Side-chain requirements for a minibinder against a nematode CID domain

A site rich in polar and charged side chains poses a chemical problem: a binder must displace water from groups that are already well solvated, and compensate with packing, hydrogen bonds or ion pairs. The CID domain of CID domain-containing protein 1 from Caenorhabditis elegans presents such a site, largely helical, with a few nonpolar residues among amides, acids and bases.

The target sequence is: MADFTEQTLRQKLTNLSNHPSSIQTTSAWLLQNHSNRELIIRVWLKTVKKETHGSKIVNLLYVANDVSQNARKTCPQFKDEFFPAIESSFRHAIELKNAKEVEHAIGKLINVWKDRQIFTPSQCKRLHEVHQQVK

The starting design, a 67-residue minibinder that engages the site through two helices, is: SKKLTPEERAELIPEIIFFGKYVAGKIRRFLSELKNGEISEKQARWEYEDIQRYLAVLAELIEELMN

This is the structural model for those sequences.
């Protein structure tokens, strides 16, 4: 298992694939390192904002989703602190030229978070409003 | 399955150990919540399904090592 460094963090986030093993093992590693959540969230958002390929952004969103759902009971601060970065990533993603795949993923994630009460109704409403602006 | 090099096997083993311990932790927390009545039936269904997905990934990693 790789030690936590900013370099390793960047490598793991850049190399994400859509395969469940990639998403889940990365999420588990991030959660193990929850004491570094400020750095994790900052690098995650920076990685999203540098990325131009929609499928790569979707992978990053799925990692944030898995972290947020699994942090709910063990480190709720991780989930709560992730929300502003997730909202910023949605605003970035809806402005991308080839945003259809990302728009679909965003819609699915908002529905799951609302249904499972991962984020508050007010937070989900804010995300939904951002999603509607893509129209 | 493709055959791993000795170096790839050596890198995979610690990952499997870490992930296995992580999944075991998820299971222990879930079972404790059930025992203590700390989880709704709906939430229990969601956690169980998530554990199933994590177990599938663990099995996949072990199968990769075994081939």
């Amino acid at each position: 298992m790789a030690d936590f460094t900013e370099q390793t963090l960047r490598q793991k986030l850049t190399n994400l694939s859509n395969h469940p093993s990639s998403i889940q093992t990365t999420s588990a590693w991030l959660l193990q390192n929850h004491s570094n959540r400020e750095l994790i969230i900052r690098v995650w958002l920076k990685t999203v904002k540098k990325e131009t390929h929609g499928s790569k952004i979707v992978n990053l969103l799925y990692v944030a989703n898995d972290v947020s759902q699994n942090a709910r009971k063990t480190c709720p601060q991780f989930k709560d602190e992730f929300f502003p970065a997730i909202e910023s990533s949605f605003r970035h993603a809806i402005e991308l030229k080839n945003a259809k795949e990302v728009e679909h993923a965003i819609g699915k994630l908002i529905n799951v978070w609302k249904d499972r009460q991962i984020f508050t109704p007010s937070q989900c409403k804010r995300l939904h409003e951002v999603h509607q602006q893509v129209k | 399955s493709k055959k791993l090099t000795p170096e790839e096997r050596a890198e995979l083993i610690p990952e499997i150990i870490f992930f296995g311990k992580y999944v075991a932790g998820k299971i222990r927390r879930f079972l404790s919540e059930l025992k203590n009545g700390e989880i709704s039936e709906k939430q229990a269904r969601w956690e169980y399904e998530d554990i199933q997905r994590y177990l599938a990934v663990l099995a996949e990693l072990i199968e990769e090592l075994m081939n």

All structures and outcomes described here are computed predictions, with no experimental measurement of affinity behind them. Each variant is made from, and compared with, the best design so far, called the reference.

Replacing lysine 26 with tyrosine, in the binder's first helix, is expected to give a much weaker binder. Both side chains hydrogen bond to target Asn70. Elsewhere, binder Glu49 and Asp50 gain salt bridges to target Arg116, while binder Phe19 and Arg29 lose their packing against target Gln24 and Thr74, respectively. These mixed changes do not readily explain so large a decline, and the starting design remains the reference.

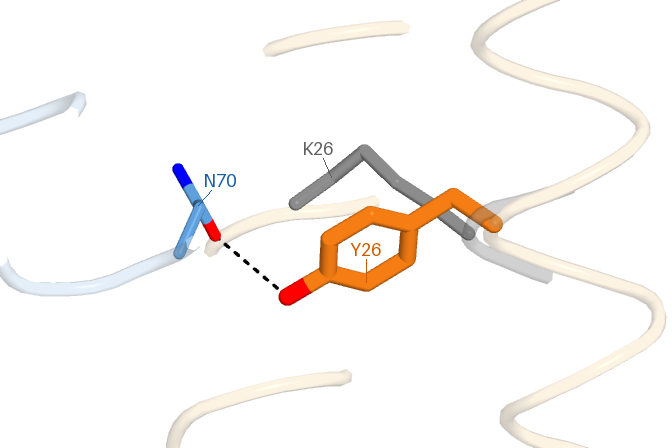
Lysine 26 to tyrosine beside target Asn70, with the old side chain in gray, the new one in orange and the target in blue. Only one of the repeated predictions is pictured each time, with dashes for its possible hydrogen bonds; the text counts only contacts that most of the models share.

A variant combining proline 14 to isoleucine, arginine 29 to asparagine and tyrosine 54 to lysine is expected to be a stronger binder, and becomes the reference. In the second helix, Lys54 exchanges tyrosine's hydrogen bond to target Asp66 for a salt bridge, and adds a hydrogen bond to target Gln24. In the first, Asn29 rests against target Lys73 where arginine met Thr74, and position 14 still only grazes target Met1. Pairing a base with Asp66 is a plausible source of the gain, although no replacement is tested alone.

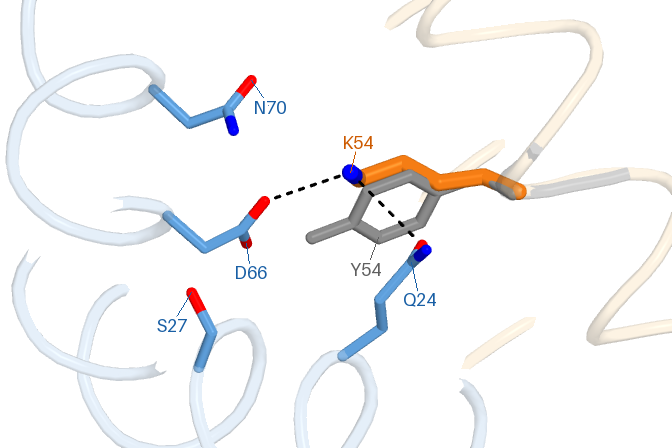
Tyrosine 54 to lysine, with target Gln24, Ser27, Asp66 and Asn70.

With phenylalanine 18 to isoleucine and valine 57 to histidine, the prediction is a much weaker binder, and neither replacement is kept. In the reference, Phe18 on the first helix lies against target Met1, Ala28, Trp29 and Gln32, while Val57 on the second covers target Pro20 and Ser21. The variant cannot be placed reliably on the target, so the cause could be the lost ring, the larger and more polar histidine, or both.

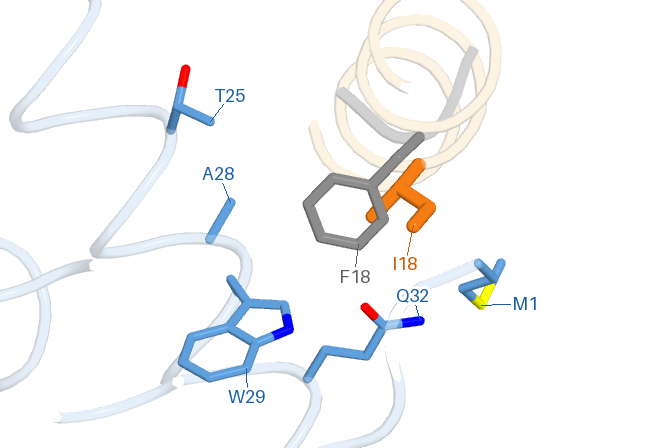
Phenylalanine 18 to isoleucine, with target Met1, Ala28, Trp29 and Gln32.

Changing isoleucine 14 to glutamate, alanine 59 to proline and methionine 66 to leucine is expected to weaken binding, so the reference stands. Glu14 gains a hydrogen bond to the backbone of target Met1, but binder Tyr22 loses target Leu31, and binder Val57 shifts from target Pro20 to Gln24. Binder positions 59 and 66 make no lasting contact before or after. Proline lacks the amide hydrogen that a helix needs, so distortion of the second helix is one possible cause.

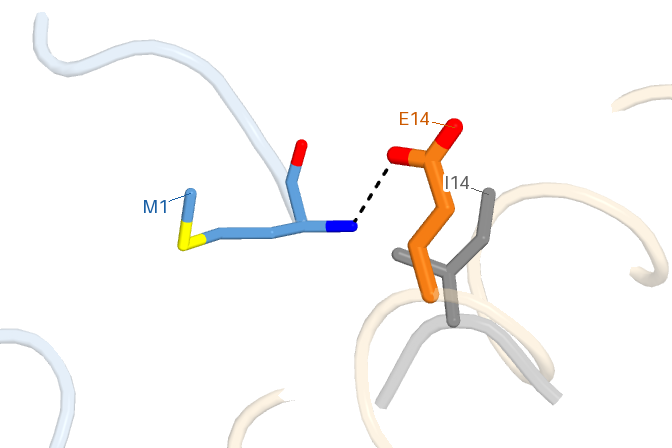
Isoleucine 14 to glutamate beside target Met1.

Tryptophan 46 to serine together with valine 57 to tryptophan is expected to produce a far weaker binder, and is set aside. The reference lays Trp46 against target Asp115 and Arg116, and Val57 against Pro20 and Ser21. The variant removes bulk from one part of the second helix and adds it to another, where crowding is conceivable, but it yields no dependable complex in which to check this.

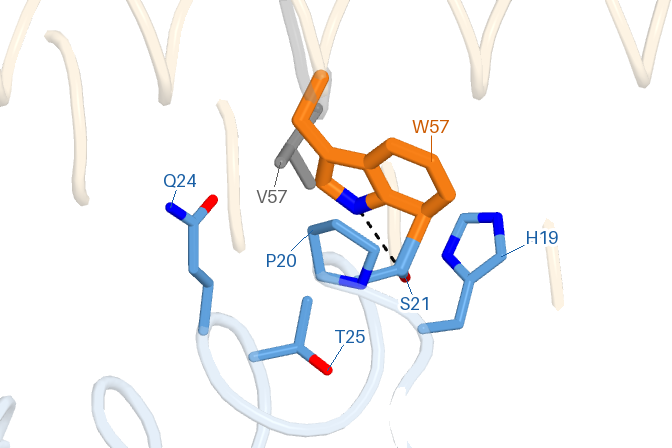
Valine 57 to tryptophan, with target His19, Pro20, Ser21 and Gln24.

The single replacement of glutamate 15 to valine is expected to make a slightly stronger binder, and is carried forward. This first-helix position still contacts target Met1 and Thr25, although its hydrogen bond to Thr25 disappears. Valine may cover the same surface without the cost of partly desolvating a carboxylate.

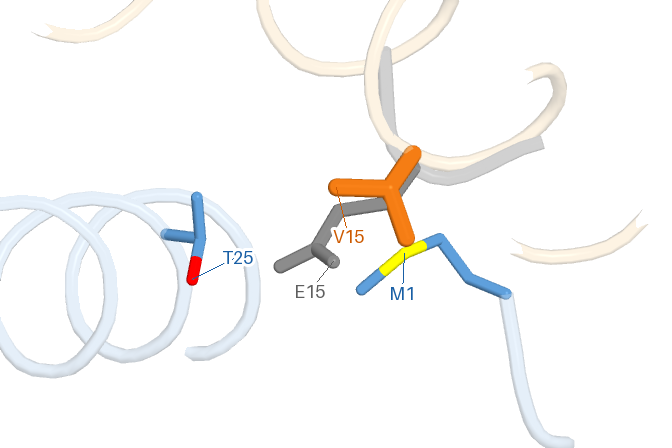
Glutamate 15 to valine, with target Met1 and Thr25.

For phenylalanine 19 to serine, tyrosine 22 to threonine and tryptophan 46 to glutamate, much weaker binding is predicted, and the reference is unchanged. Binder Phe19 ordinarily covers target Gln24, Thr25 and Ala28, Tyr22 covers Ala28 and Leu31, and Trp46 meets Asp115 and Arg116. Smaller polar side chains probably cannot replace so much aromatic surface, though no trustworthy bound arrangement emerges to separate their effects.

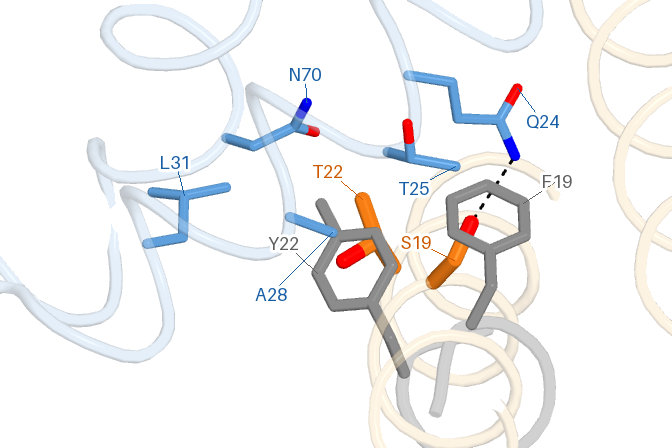
Phenylalanine 19 to serine and tyrosine 22 to threonine, with target Gln24, Thr25, Ala28 and Leu31.

Tyrosine 22 to phenylalanine is expected to bind about as well as the reference, which keeps its tyrosine. The ring stays against target Ala28 and Leu31, and both it and binder Lys26 now pack against target Asn70. The hydroxyl therefore appears dispensable in this setting.

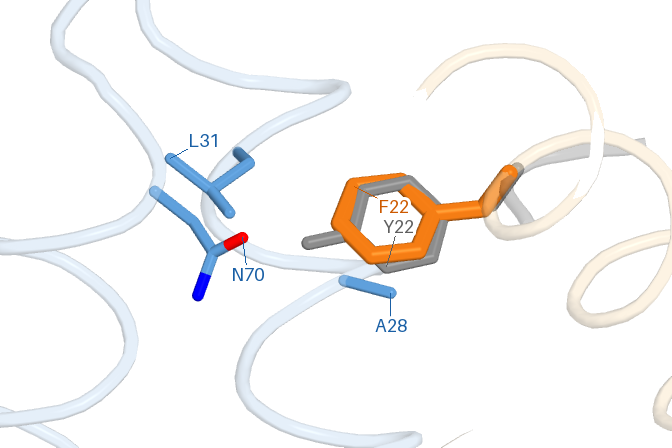
Tyrosine 22 to phenylalanine, with target Ala28, Leu31 and Asn70.

Returning isoleucine 14 to proline while changing asparagine 29 to serine leaves predicted binding essentially unchanged, and is not adopted. Position 14 remains at the fringe of target Met1. Ser29 hydrogen bonds to target Lys73, which asparagine only brushes in this reference, and binder Trp46 gains contact with target Gln69. The result suggests that Ile14 contributed little to the earlier gain, leaving Lys54 or the removal of Arg29 as likelier causes.

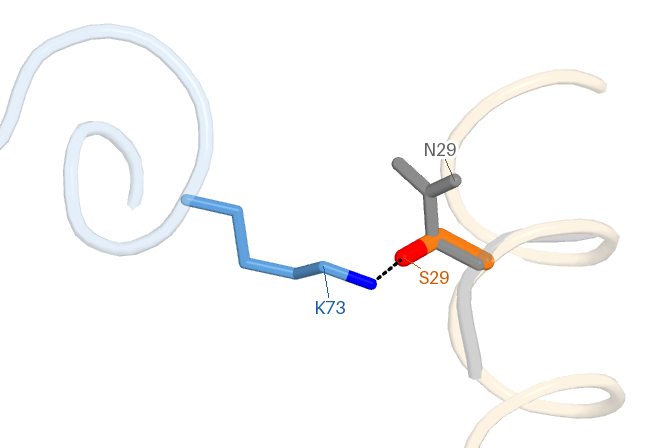
Asparagine 29 to serine beside target Lys73.

Leucine 65 to alanine is expected to give neither a stronger nor a weaker binder, and leucine stays. Near the end of the second helix, neither side chain holds a contact with the target. A salt bridge appears between binder Glu38 and target Lys73, without evident benefit.

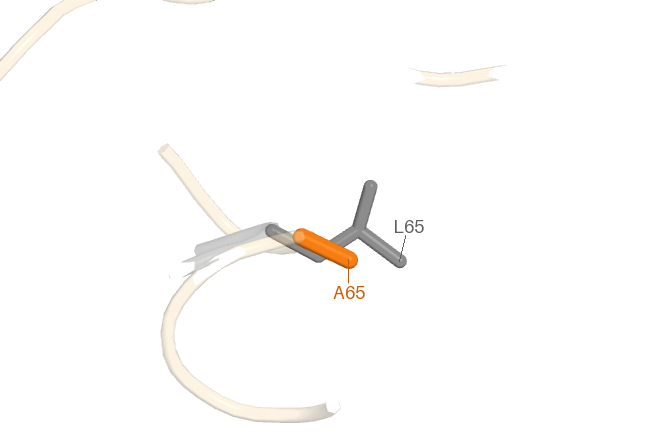
Leucine 65 to alanine, with no target residue near enough to be drawn.

Valine 15 to asparagine, phenylalanine 19 to glutamine and glutamate 33 to aspartate, all in the first helix, are together expected to make a much weaker binder and are dropped. Asn15 keeps target Met1 but loses Thr25. Gln19 hydrogen bonds to target Gln24 and still meets Thr25, but no longer covers Ala28, and binder Lys54 loses its own hydrogen bond to Gln24. Because Asp33 preserves the salt bridges to target Arg72 and Lys73, lost nonpolar packing at positions 15 and 19 is the more probable explanation.

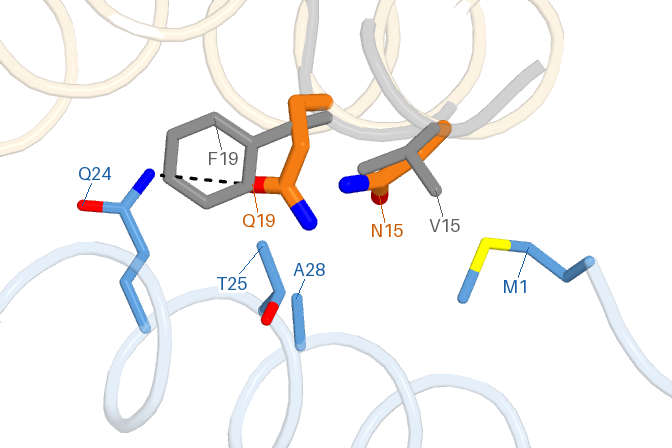
Phenylalanine 19 to glutamine and valine 15 to asparagine, with target Met1, Gln24, Thr25 and Ala28.

Pairing lysine 26 to tyrosine with arginine 53 to lysine is expected to yield a stronger binder, which becomes the reference. Arg53, in the second helix, sat close to the like charge of target Arg116, whereas Lys53 avoids it and only skims target Gln24. Tyr26 gives up the hydrogen bond to target Asn70, and binder Lys54 moves its hydrogen bond from Gln24 to Asn70. Binder Asp50 leaves the like charge of target Asp66 and pairs with Arg116, binder Glu47 pairs with target Lys73, and binder Glu33 loses target Arg72.

Relief of repulsion near Arg116 may contribute, but Lys53 is not tested alone, and the Asp50 salt bridge also appeared when Tyr26 fared badly in the starting design. The effect of Tyr26 may depend on its neighbours, which now include lysine in place of tyrosine at position 54.

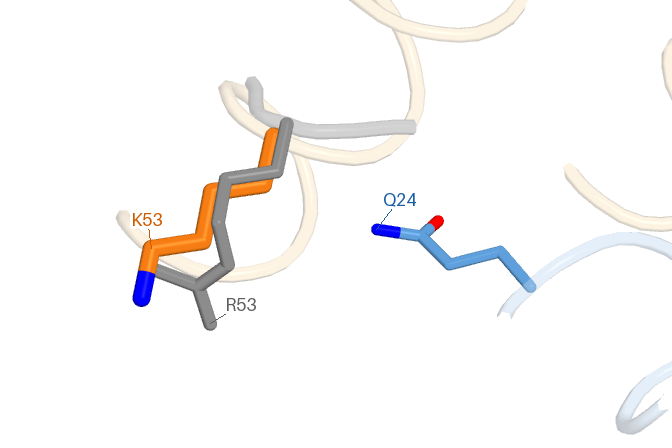
Arginine 53 to lysine beside target Gln24.

A variant with phenylalanine 18 to methionine and tryptophan 46 to tyrosine is expected to be a comparable binder, and the reference holds. Met18 retains target Ala28 and Trp29 but not Met1 or Gln32, and Tyr46 retains target Arg116 but not Asp115. Binder Glu11, Ile14 and Val15 take up contact with Met1, perhaps offsetting these losses.

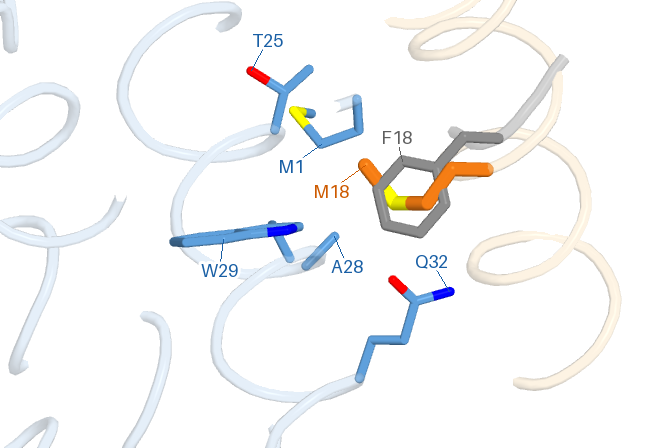
Phenylalanine 18 to methionine, with target Met1, Ala28, Trp29 and Gln32.

When valine 15 to methionine, tryptophan 46 to arginine and glutamate 47 to aspartate are combined, a weaker binder is expected, and none is retained. Met15 meets target Thr25 as valine did. Asp47 pairs with target Arg72 as well as Lys73, while binder Glu33 loses Lys73. Arg46 forms a salt bridge with target Asp115 but also brings positive charge beside Arg116. That repulsion may outweigh the new ion pairs, although the other replacements could share responsibility.

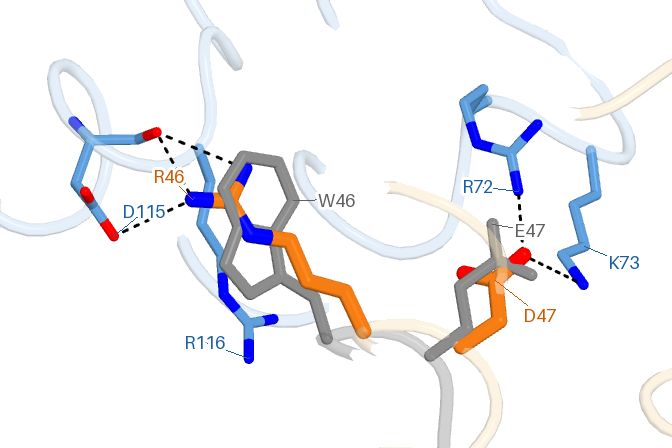
Tryptophan 46 to arginine and glutamate 47 to aspartate, with target Arg72, Lys73, Asp115 and Arg116.

The combination of phenylalanine 18 to methionine, tryptophan 46 to tyrosine and glutamate 47 to aspartate is predicted to bind much like the reference, and does not displace it. Met18 keeps only target Ala28, while binder Ile14 and Val15 again cover target Met1. Tyr46 lies against target Arg116 and hydrogen bonds to the backbone of Asp115. The salt bridge from position 47 moves from target Lys73 to Arg72, suggesting that this basic patch accepts either acid.

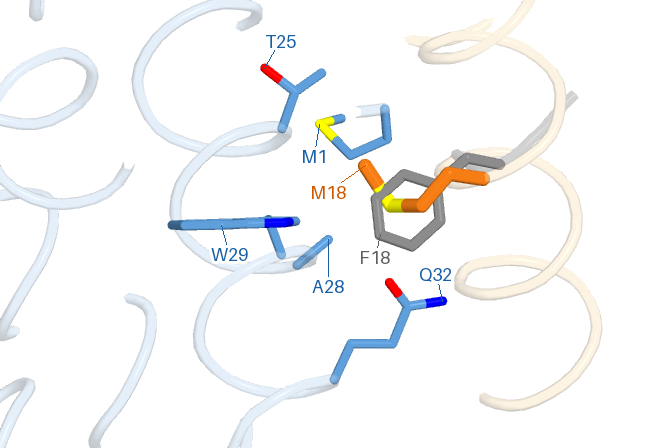
Phenylalanine 18 to methionine, shown with target Met1, Thr25, Ala28, Trp29 and Gln32.

Glutamate 60 to alanine, in the second helix, makes no appreciable difference to expected binding, and glutamate is kept. Alanine loses both the hydrogen bond and the packing with target His19. Elsewhere, binder Glu33 gains a salt bridge to target Arg72 as binder Glu47 loses one to Lys73. The contact with His19, a loop residue, seems to add little on balance.

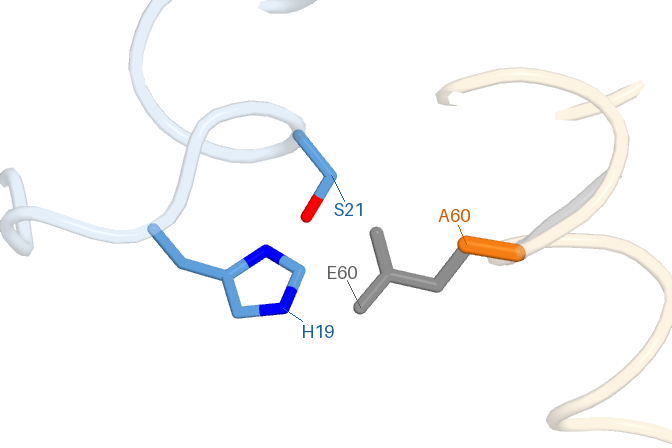
Glutamate 60 to alanine, with target His19 and Ser21.

With tryptophan 46 to aspartate and glutamate 47 to aspartate, the design is expected to be a binder of similar strength, and the reference stays. Asp46 still contacts target Arg116 and adds a salt bridge to it, at the price of lying near the like charge of Asp115. Asp47 pairs with target Arg72 and Lys73, and binder Lys42 gains a hydrogen bond to the backbone of Asp115. Polar contacts can apparently substitute for the indole here, which hints that the earlier variants with serine or glutamate at position 46 suffered mainly from their other replacements.

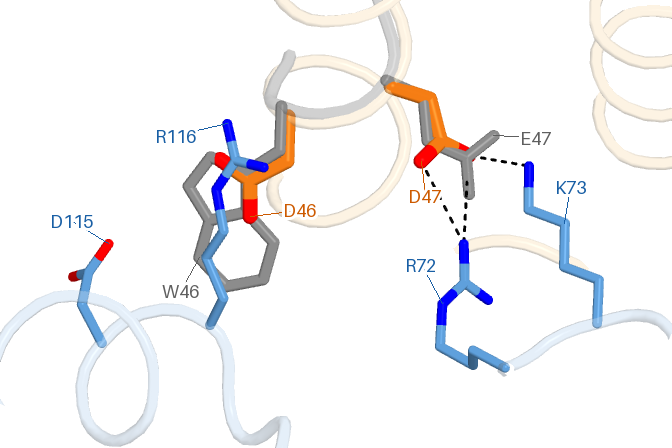
Tryptophan 46 to aspartate and glutamate 47 to aspartate, with target Arg72, Lys73, Asp115 and Arg116.

The best design overall carries Ile14, Val15, Tyr26, Asn29, Lys53 and Lys54. It is expected to be a much stronger binder than the starting design, and its interface is modelled with confidence.

Its sequence is: SKKLTPEERAELIIVIIFFGKYVAGYIRNFLSELKNGEISEKQARWEYEDIQKKLAVLAELIEELMN

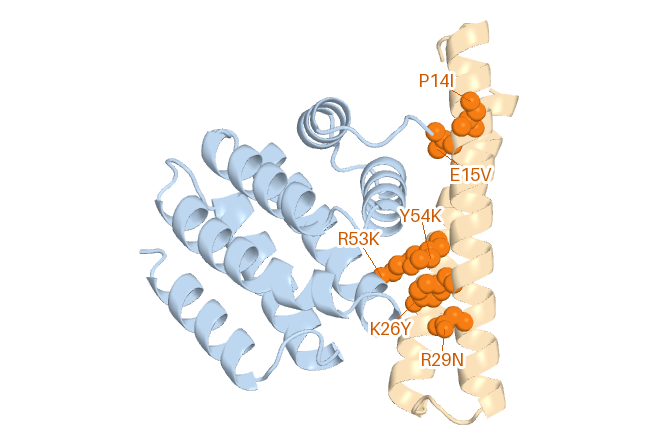
The whole final complex, with the target in pale blue, the binder in pale orange and the side chains that differ from the start as orange spheres.

Taken together, the predictions favor a nonpolar face on the first helix, with binder positions 15, 18, 19 and 22 covering the target around Thr25, Ala28, Trp29 and Leu31. Valine suits position 15, phenylalanine position 19, and either tyrosine or phenylalanine position 22. Position 18 takes phenylalanine or, in the combinations tried, methionine. On the second helix, they favor keeping the compact Val57 against target Pro20 and Ser21.

Around this packing, the predictions favor lysine at binder position 54 near target Asp66 and Asn70, acids at binder positions 33 and 47 facing target Arg72 and Lys73, and acids at binder positions 49 and 50 facing target Arg116. Binder position 46 accepts tryptophan, tyrosine or aspartate, and positions 60 and 65 tolerate alanine. The features to avoid, inferred mostly from combined replacements, are small or polar side chains in place of the first helix's aromatic rings, bulky residues at position 57, proline within the second helix, arginine close to target Arg116, and tyrosine at position 26 in the otherwise unchanged starting sequence.